Mutating a minibinder against a SET domain methyltransferase

The target is a SET domain-containing protein-lysine N-methyltransferase.

Target sequence: MTTLSNKYLKHTWAHPKLTVSQSPISGKGVFAAKNLRKGEILMIWGGKIIPVNKYLSGKYRDETLVQIDENHYLGLTTRDKSDSIDEFLNHSCNPNSWLIDGVTLEARRNINKGEEITLDSVTWDSDENWPYTEDGKCRCGSNNCRKILSPNDYMRADLQKKYAGHFSPYIESKIKNLKKKA

Starting binder: DDEVEKVADAAYKLAKKDKELARLAMIRFVQAAEFGIDDDDIEAMATVFGPIDKAKELLEQFDEALESGDEDDFKAFLKDAKEFAKEHAGDDDD

In silico complex, binder last:
């Protein structure tokens, strides 16, 4: 029987055509060093399994955490000293990548060399206090920018349609629960 | 790295036939790399992922090795993958 820890990678894997560089969106970003095709697997997130009830601020690398089910995060602690490329993924309201399960990122379209790889946070982040940002303002610069990012954005019907099948399993279950109550 | 790109390309082609199998193949490849594999191992895995029935067979073998935690089972998986790759060298399923 496969344990939960055997189900997940210990470290994030990224396609060898990806690289890290300075981003006009924010800080560092992940970029295509060569062309990538629609449907190409870009990343598979890894890390330690952390019980939600044992989360302590300052002990974990918050930019690396993703909730994989009701009771567990996947990510890194502050004792994990190596950079993880997924911590440099920036948000866009018009992303060129998306999830195909809780940890696997694929190209939504063909991606040209030099483009930044981006992901819409609505598909993996519904924590009201997470990420810990004060103003919630989106600076992605896309024409369809939501301007304000909310942990409740997954409740919006237009985003549910836009990203159908591409929310994390945890958020997908929350969407299904909303529809049962409606 | 050219060898890793070959595995990624094989998984991309596999995903056209079976998207879930392609995801599993990439996860297992990365797990194998964490145990330490050389360039010949990587190329063997790229070859294994071409024929869908063989990919399924070897990934089930790897799952058993991962569940057991036995290094000898993992080495047997690599040996079988290398022997399959030798038998099918230059035989692409593009």
């Amino acid at each position: 029987m496969t344990t939960l820890s055997n189900k997940y990678l210990k470290h994030t894997w990224a396609h060898p055509k990806l690289t890290v560089s300075q981003s006009p969106i924010s800080g560092k970003g992940v970029f295509a060093a060569k062309n990538l095709r629609k449907g190409e697997i870009l990343m598979i997130w890894g890390g330690k399994i952390i019980p939600v009830n044992k989360y302590l601020s300052g002990k974990y690398r918050d930019e690396t955490l993703v909730q994989i089910d009701e009771n567990h995060y996947l990510g890194l602690t502050t004792r994990d000293k190596s950079d993880s490329i997924d911590e440099f993924l920036n948000h866009s309201c018009n992303p060129n990548s998306w999830l195909i399960d809780g940890v696997t990122l694929e190209a939504r379209r063909n991606i040209n060399k030099g483009e930044e790889i981006t992901l819409d946070s609505v598909t993996w982040d519904s924590d009201e206090n997470w990420p810990y940002t004060e103003d919630g303002k989106c600076r992605c610069g896309s024409n369809n920018c939501r301007k304000i990012l909310s942990p409740n954005d997954y409740m919006r019907a237009d985003l549910q349609k836009k990203y159908a099948g591409h929310f994390s399993p945890y958020i997908e279950s929350k969407i299904k629960n909303l529809k049962k109550k409606a | 790295d050219d060898e890793v790109e070959k595995v990624a390309d094989a998984a991309y082609k596999l995903a056209k036939k079976d998207k879930e199998l392609a995801r599993l193949a990439m996860i297992r490849f990365v797990q194998a790399a964490e145990f330490g594999i050389d360039d010949d191992d990587i190329e063997a895995m790229a070859t294994v992922f071409g024929p869908i029935d063989k990919a399924k067979e070897l990934l089930e073998q790897f799952d058993e090795a991962l569940e057991s935690g036995d290094e000898d089972d993992f080495k047997a998986f690599l040996k079988d993958a290398k022997e399959f790759a030798k038998e099918h060298a230059g035989d692409d399923d593009d």

Every structure and outcome here comes from computation, so better and worse refer to predictions and not to measured affinities.

What does A8V/E34D do to the starting binder, our first incumbent? The design is predicted to bind about as well, and neither mutation is kept. In helix 1, V8 reaches target W13 as well as the H15 that alanine touched. In helix 2, the shorter D34 shifts its backbone hydrogen bond from target H11 to K10 and lies against L9 and K10. Elsewhere, binder V30 gains target I44, while binder K19 loses its salt bridge to target E106. Gains and losses may cancel.

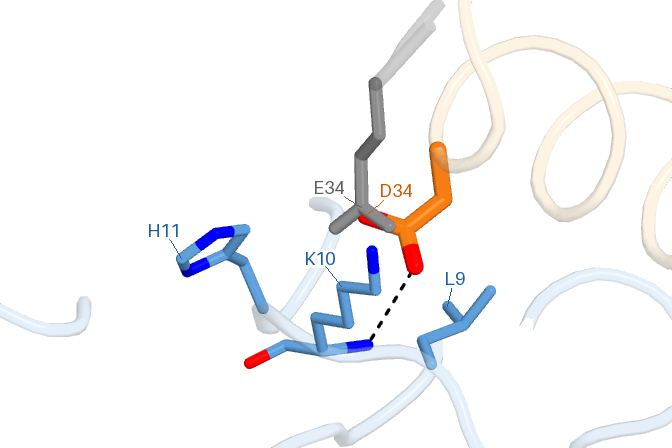
E34D beside target L9, K10 and H11, with the old side chain gray, the new one orange and target residues blue. In every panel, a dashed line is a polar contact in that particular model; the text goes by what most predictions agree on, which may be fewer bonds.

How does I27L/T47V compare with the start? It is predicted to bind far better and becomes the incumbent. In helix 2, I27 rested on target I44, whereas L27 touches both I44 and L9. Leucine branches farther from the backbone, which may suit this hydrophobic patch, and it also favors helices. Binder E34 picks up contact with target K10. Position 47, in helix 3, has no lasting target contact in either form, though an indirect contribution cannot be excluded.

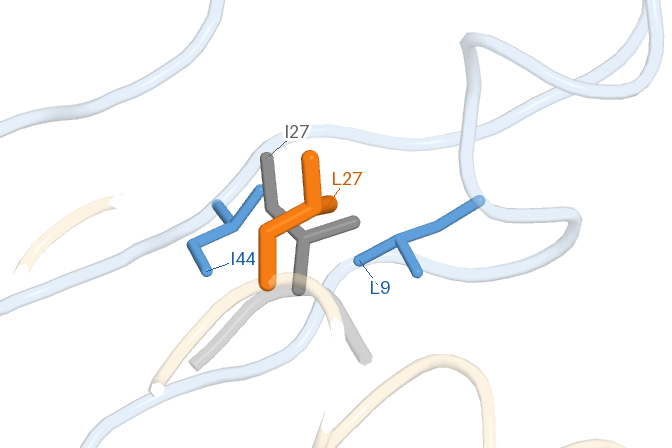
I27L with target L9 and I44.

What happens with E5L/R23H? Predicted binding is far worse, and the binder can no longer be placed reliably on the target. In the incumbent, E5 in helix 1 touches target P16 and forms a salt bridge with target K34. R23 in helix 2 lies along target I100, D101 and T104, pairing its charge with D101. Leucine is uncharged and histidine is short and mostly neutral, so the loss of either ion pair could be responsible.

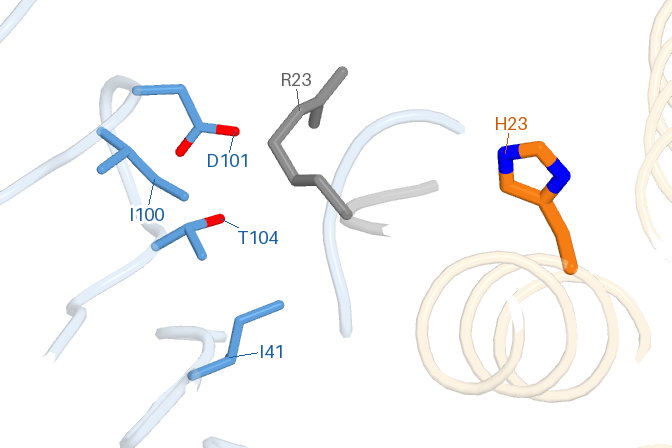
R23H laid onto the incumbent's pose, with target I41, I100, D101 and T104.

Suppose the mutations are R23F/E34D instead? This design is also predicted to bind far worse, with no dependable binding mode. Phenylalanine could cover target I100 but offers no charge to D101. Aspartate shortens binder E34, which now hydrogen-bonds to the backbone of both target K10 and H11. Since E34D was tolerated alongside A8V, suspicion leans toward R23F, though the background differs.

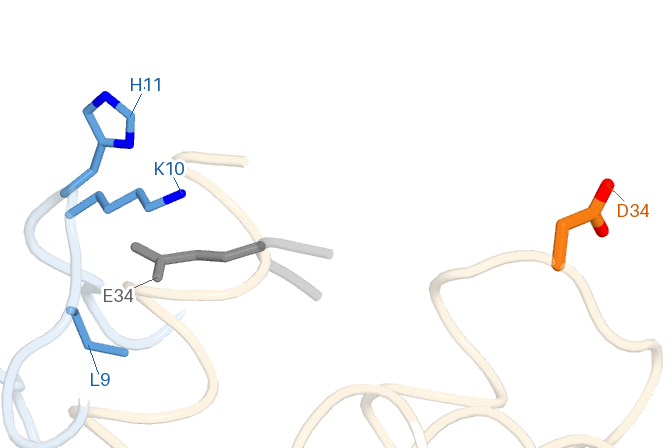
E34D laid onto the incumbent's pose, with target L9, K10 and H11.

What is the effect of A8V/A33L? The pair is predicted to boost binding, and it joins I27L/T47V in a new incumbent. Binder A8 only grazed target H15, while valine's two extra methyl groups bring it against W13, H15 and E40. In helix 2, L33 just brushes target W13, where alanine made no sustained contact. Better filling around the tryptophan is a plausible reason, with V8 the more visible contributor, but neither mutation is tested alone.

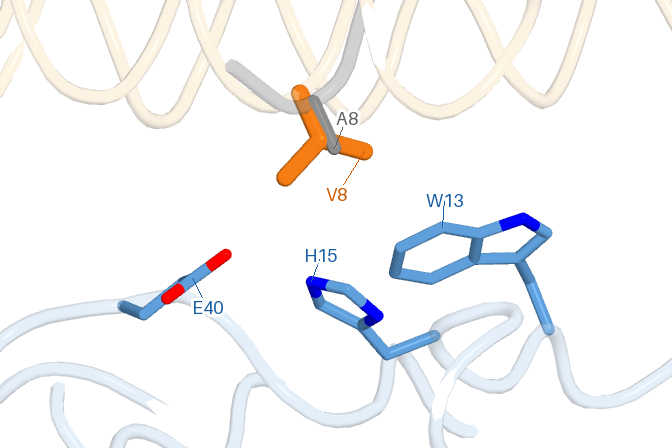
A8V with target W13, H15 and E40.

How does the binder respond to Y12E/E34K? It is predicted to bind far worse, and its position becomes uncertain. Y12 in helix 1 had spread across target R37, G39 and E40 and hydrogen-bonded to the backbone of K38. Glutamate gives up that ring and brings a negative charge near target E40. Lysine at binder position 34 cannot accept hydrogen bonds as glutamate does, and may repel target K10.

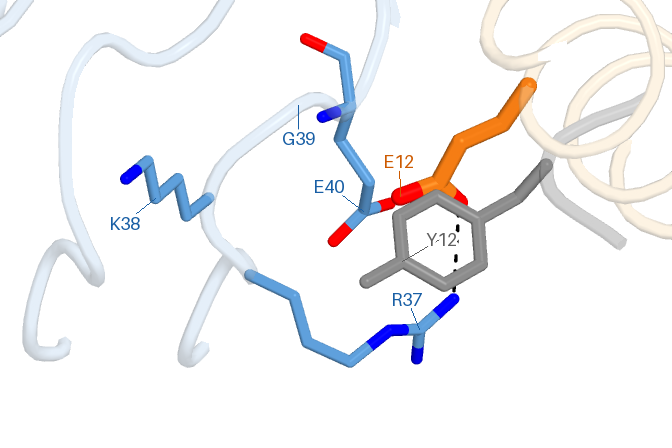
Y12E with target R37, K38, G39 and E40.

And Q31K/E34D? These mutations are predicted to diminish binding sharply. In helix 2, K31 preserves glutamine's hydrogen bond to the backbone of target N6 and its contact with L9, but D34 loses its hold on target L9, K10 and H11. Binder Y12 also loses its bond to target K38, while binder R23 gains one to the backbone of target I100. Aspartate did reach this loop in the first design, so length alone is an incomplete explanation. The added positive charge near target K7 and K10 may matter too.

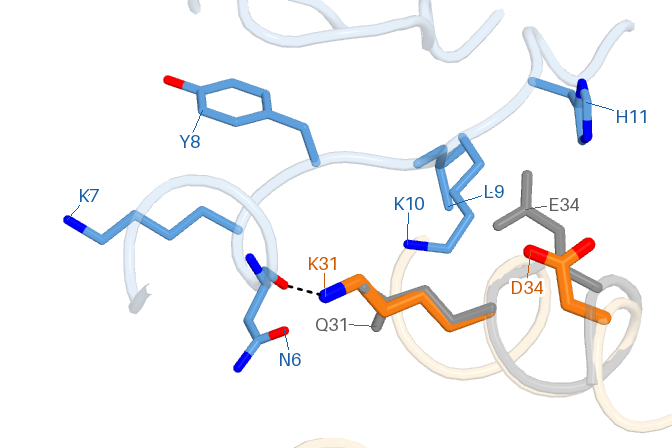
Q31K/E34D with the target stretch from N6 to H11.

What follows from K19Y/L27P, both in helix 2? The design is predicted to bind far worse, and no trustworthy complex emerges. Tyrosine removes the salt bridge from binder K19 to target E106. Proline replaces the leucine resting on target L9 and, lacking a backbone NH, tends to distort a helix from within. That distortion seems the likelier cause, since the first design lost the same salt bridge with no net penalty.

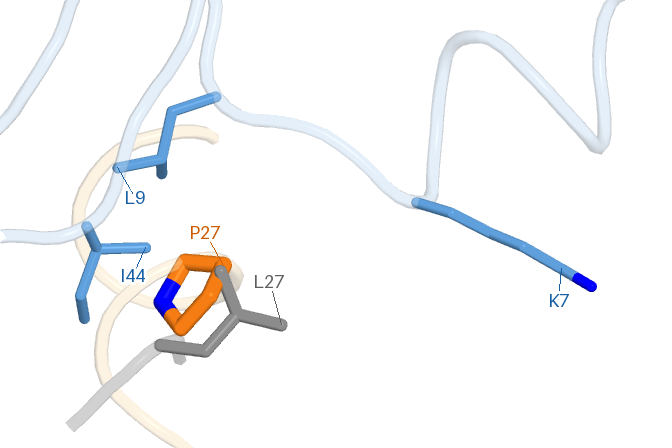
L27P with target K7, L9 and I44.

How do the two tyrosines of V4Y/E34Y fare? Binding is predicted to be far worse. In helix 1, Y4 trades valine's contact with target P16 for a hydrogen bond to W13, and binder V8 now touches P16. Y34 lies against target K10 but lacks glutamate's two backbone hydrogen bonds and its contact with L9. Binder Y12 again loses its bond to target K38. The new contacts apparently cannot make up for the lost anchors to the target's backbone.

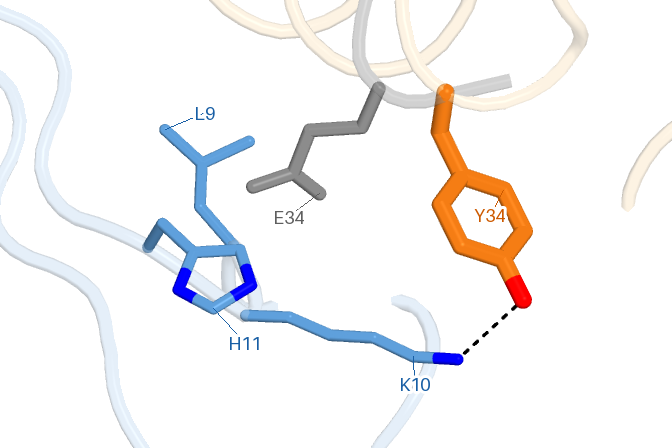
E34Y with target L9, K10 and H11.

What about M26D/E34Q? A large drop in binding is predicted, with no well-defined placement. M26, in helix 2, had nestled against target W13 and I41, and aspartate would put a short, charged group on that hydrophobic surface, probably at a high cost in lost hydration. Glutamine keeps the length of binder E34 but removes its charge. It looks the milder change, although the two effects cannot be separated.

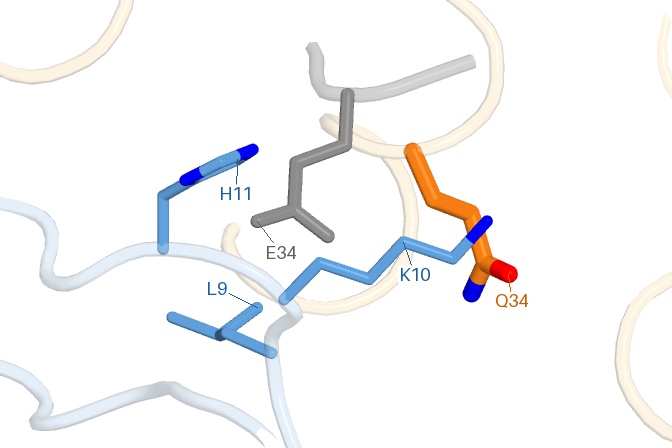
E34Q laid onto the incumbent's pose, with target L9, K10 and H11.

Where does V8L/Y12L, in helix 1, leave the binder? It is predicted to bind far worse, without a reliable fit to the target. Leucine may be too long for the space valine occupies beside target W13, H15 and E40. At binder position 12, it stays hydrophobic but supplies neither a flat ring for the target's R37–E40 loop nor a hydroxyl for the K38 backbone.

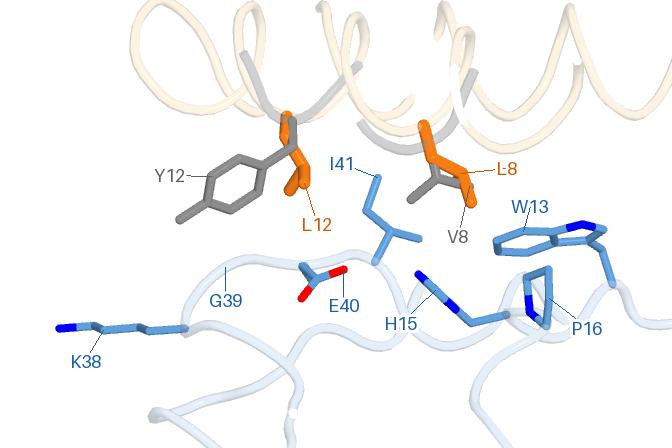
V8L/Y12L with target W13, H15, P16 and K38 through I41.

What does Y12S/Q31M bring? The pair is predicted to diminish binding greatly, leaving the arrangement of the complex in doubt. Serine has a hydroxyl but is probably too short to stand in for binder Y12 at target K38, and it covers little surface. Methionine could still touch target L9 but cannot reproduce the hydrogen bond from binder Q31 to the backbone of target N6.

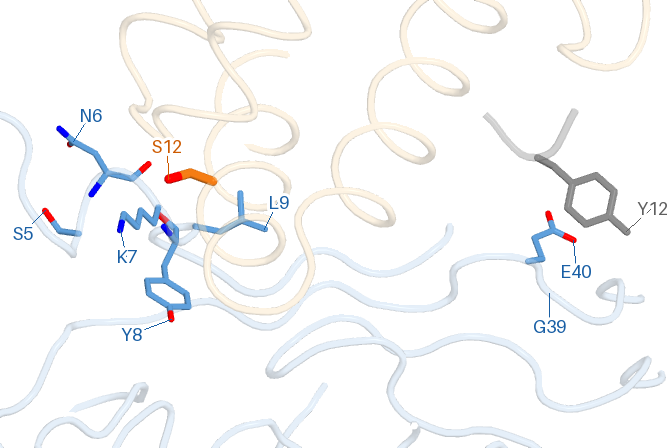
Y12S laid onto the incumbent's pose, with target residues including N6, L9, G39 and E40.

What if L27I/L33A restores two starting residues? The result is predicted to bind far worse. Binder I27 sits on target I44, whereas the incumbent's leucine sits on L9, and A33 gives up a light touch on target W13. V8 and V47 remain in the binder, so those two are not enough to preserve the gains. Because L33 makes so little contact, leucine's fit at position 27 is the more likely explanation, though not a proven one.

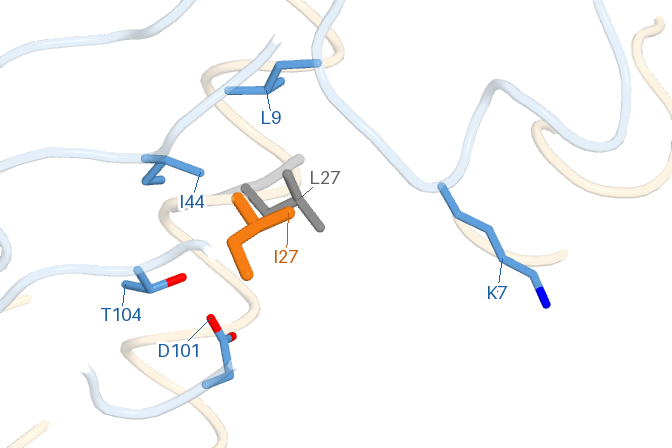
L27I with target K7, L9, I44, D101 and T104.

How does V8Y/L27A perform? It is predicted to bind far worse and finds no convincing position. Tyrosine may crowd target W13, H15 and E40, where the binder's valine fits, echoing the concern with V8L. Alanine at binder position 27 suits a helix but is probably too small to reach target L9. Crowding, a gap or both could account for the result.

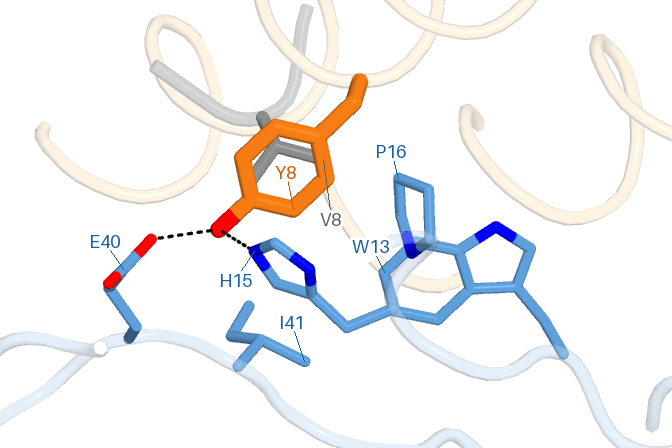
V8Y with target W13, H15, P16, E40 and I41.

What comes of R23F/E67D? Once again the design is predicted to bind far worse, with its placement unresolved. Binder E67, in helix 4, only skims target T2, so shortening it seems a small change. R23F removes the salt bridge to target D101. All three designs that replace this arginine have fared similarly with different accompanying mutations, which suggests that its length and charge matter.

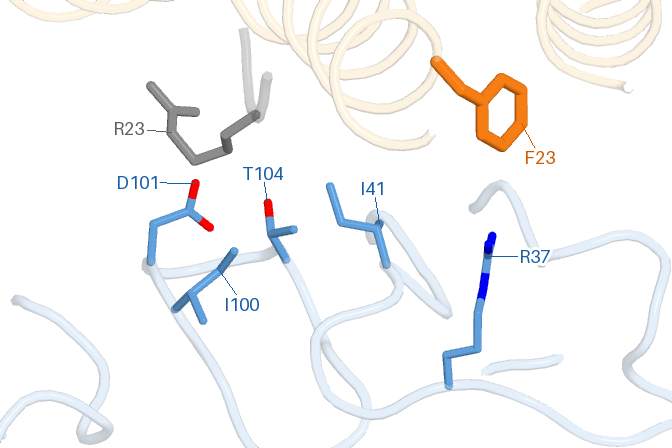
R23F laid onto the incumbent's pose, with target R37, I41, I100, D101 and T104.

What does V30G/F77L do? It is predicted to bind better, and both mutations are kept. In helix 2, V30 lay against target L9 and W13, while glycine only grazes L9. Position 77, in helix 5, stays clear of the target before and after. The backbone of binder L66, in helix 4, gains a hydrogen bond to target N6. Removing bulk may let the binder settle differently, but the contacts do not fully explain the gain or say which mutation supplies it.

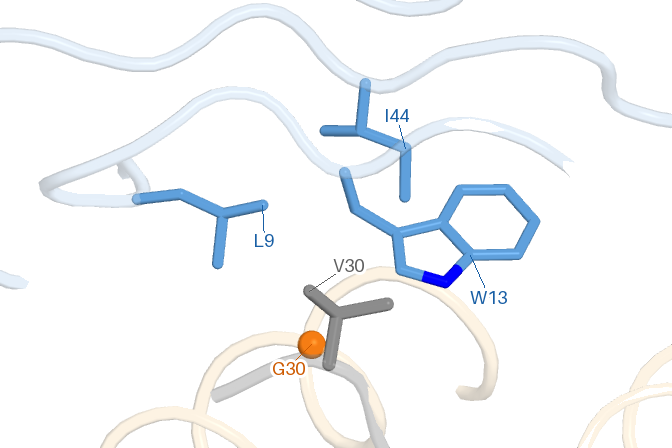
V30G with target L9, W13 and I44.

This last incumbent is the best design overall. It carries A8V/I27L/V30G/A33L/T47V/F77L, has a confidently modelled interface and is predicted to bind far better than the start.

Final binder: DDEVEKVVDAAYKLAKKDKELARLAMLRFGQALEFGIDDDDIEAMAVVFGPIDKAKELLEQFDEALESGDEDDFKALLKDAKEFAKEHAGDDDD

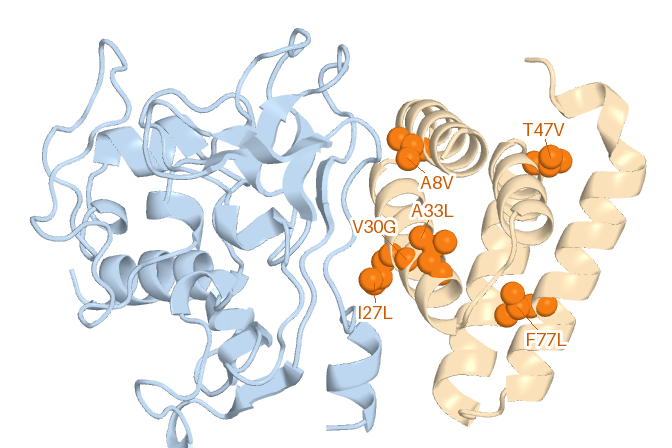
The whole final complex, with the target pale blue, the binder pale orange and side chains that differ from the start shown as orange spheres.

The predictions favor a binder whose first two helices combine closely fitted hydrophobic residues with polar anchors, although paired mutations make each individual preference an inference. On helix 1, they favor a compact valine at position 8 against target W13 and H15, and a tyrosine at 12 to cover the R37–E40 loop and bond to the K38 backbone. Binder V4 and E5 support these at target P16, and binder D9 pairs with target R37.

On helix 2, they favor a long, positive R23 by target I100 and D101, a hydrophobic M26 on target W13 and I41, and L27 on target L9. Binder Q31 and E34 supply hydrogen bonds to the target backbone at N6, K10 and H11, while position 30 can do without a side chain. The predictions argue against anything larger than valine at 8, losing the tyrosine at 12 or the arginine at 23, a charge at 26, proline or alanine at 27, and changes at 34 that give up its hold on the target's backbone.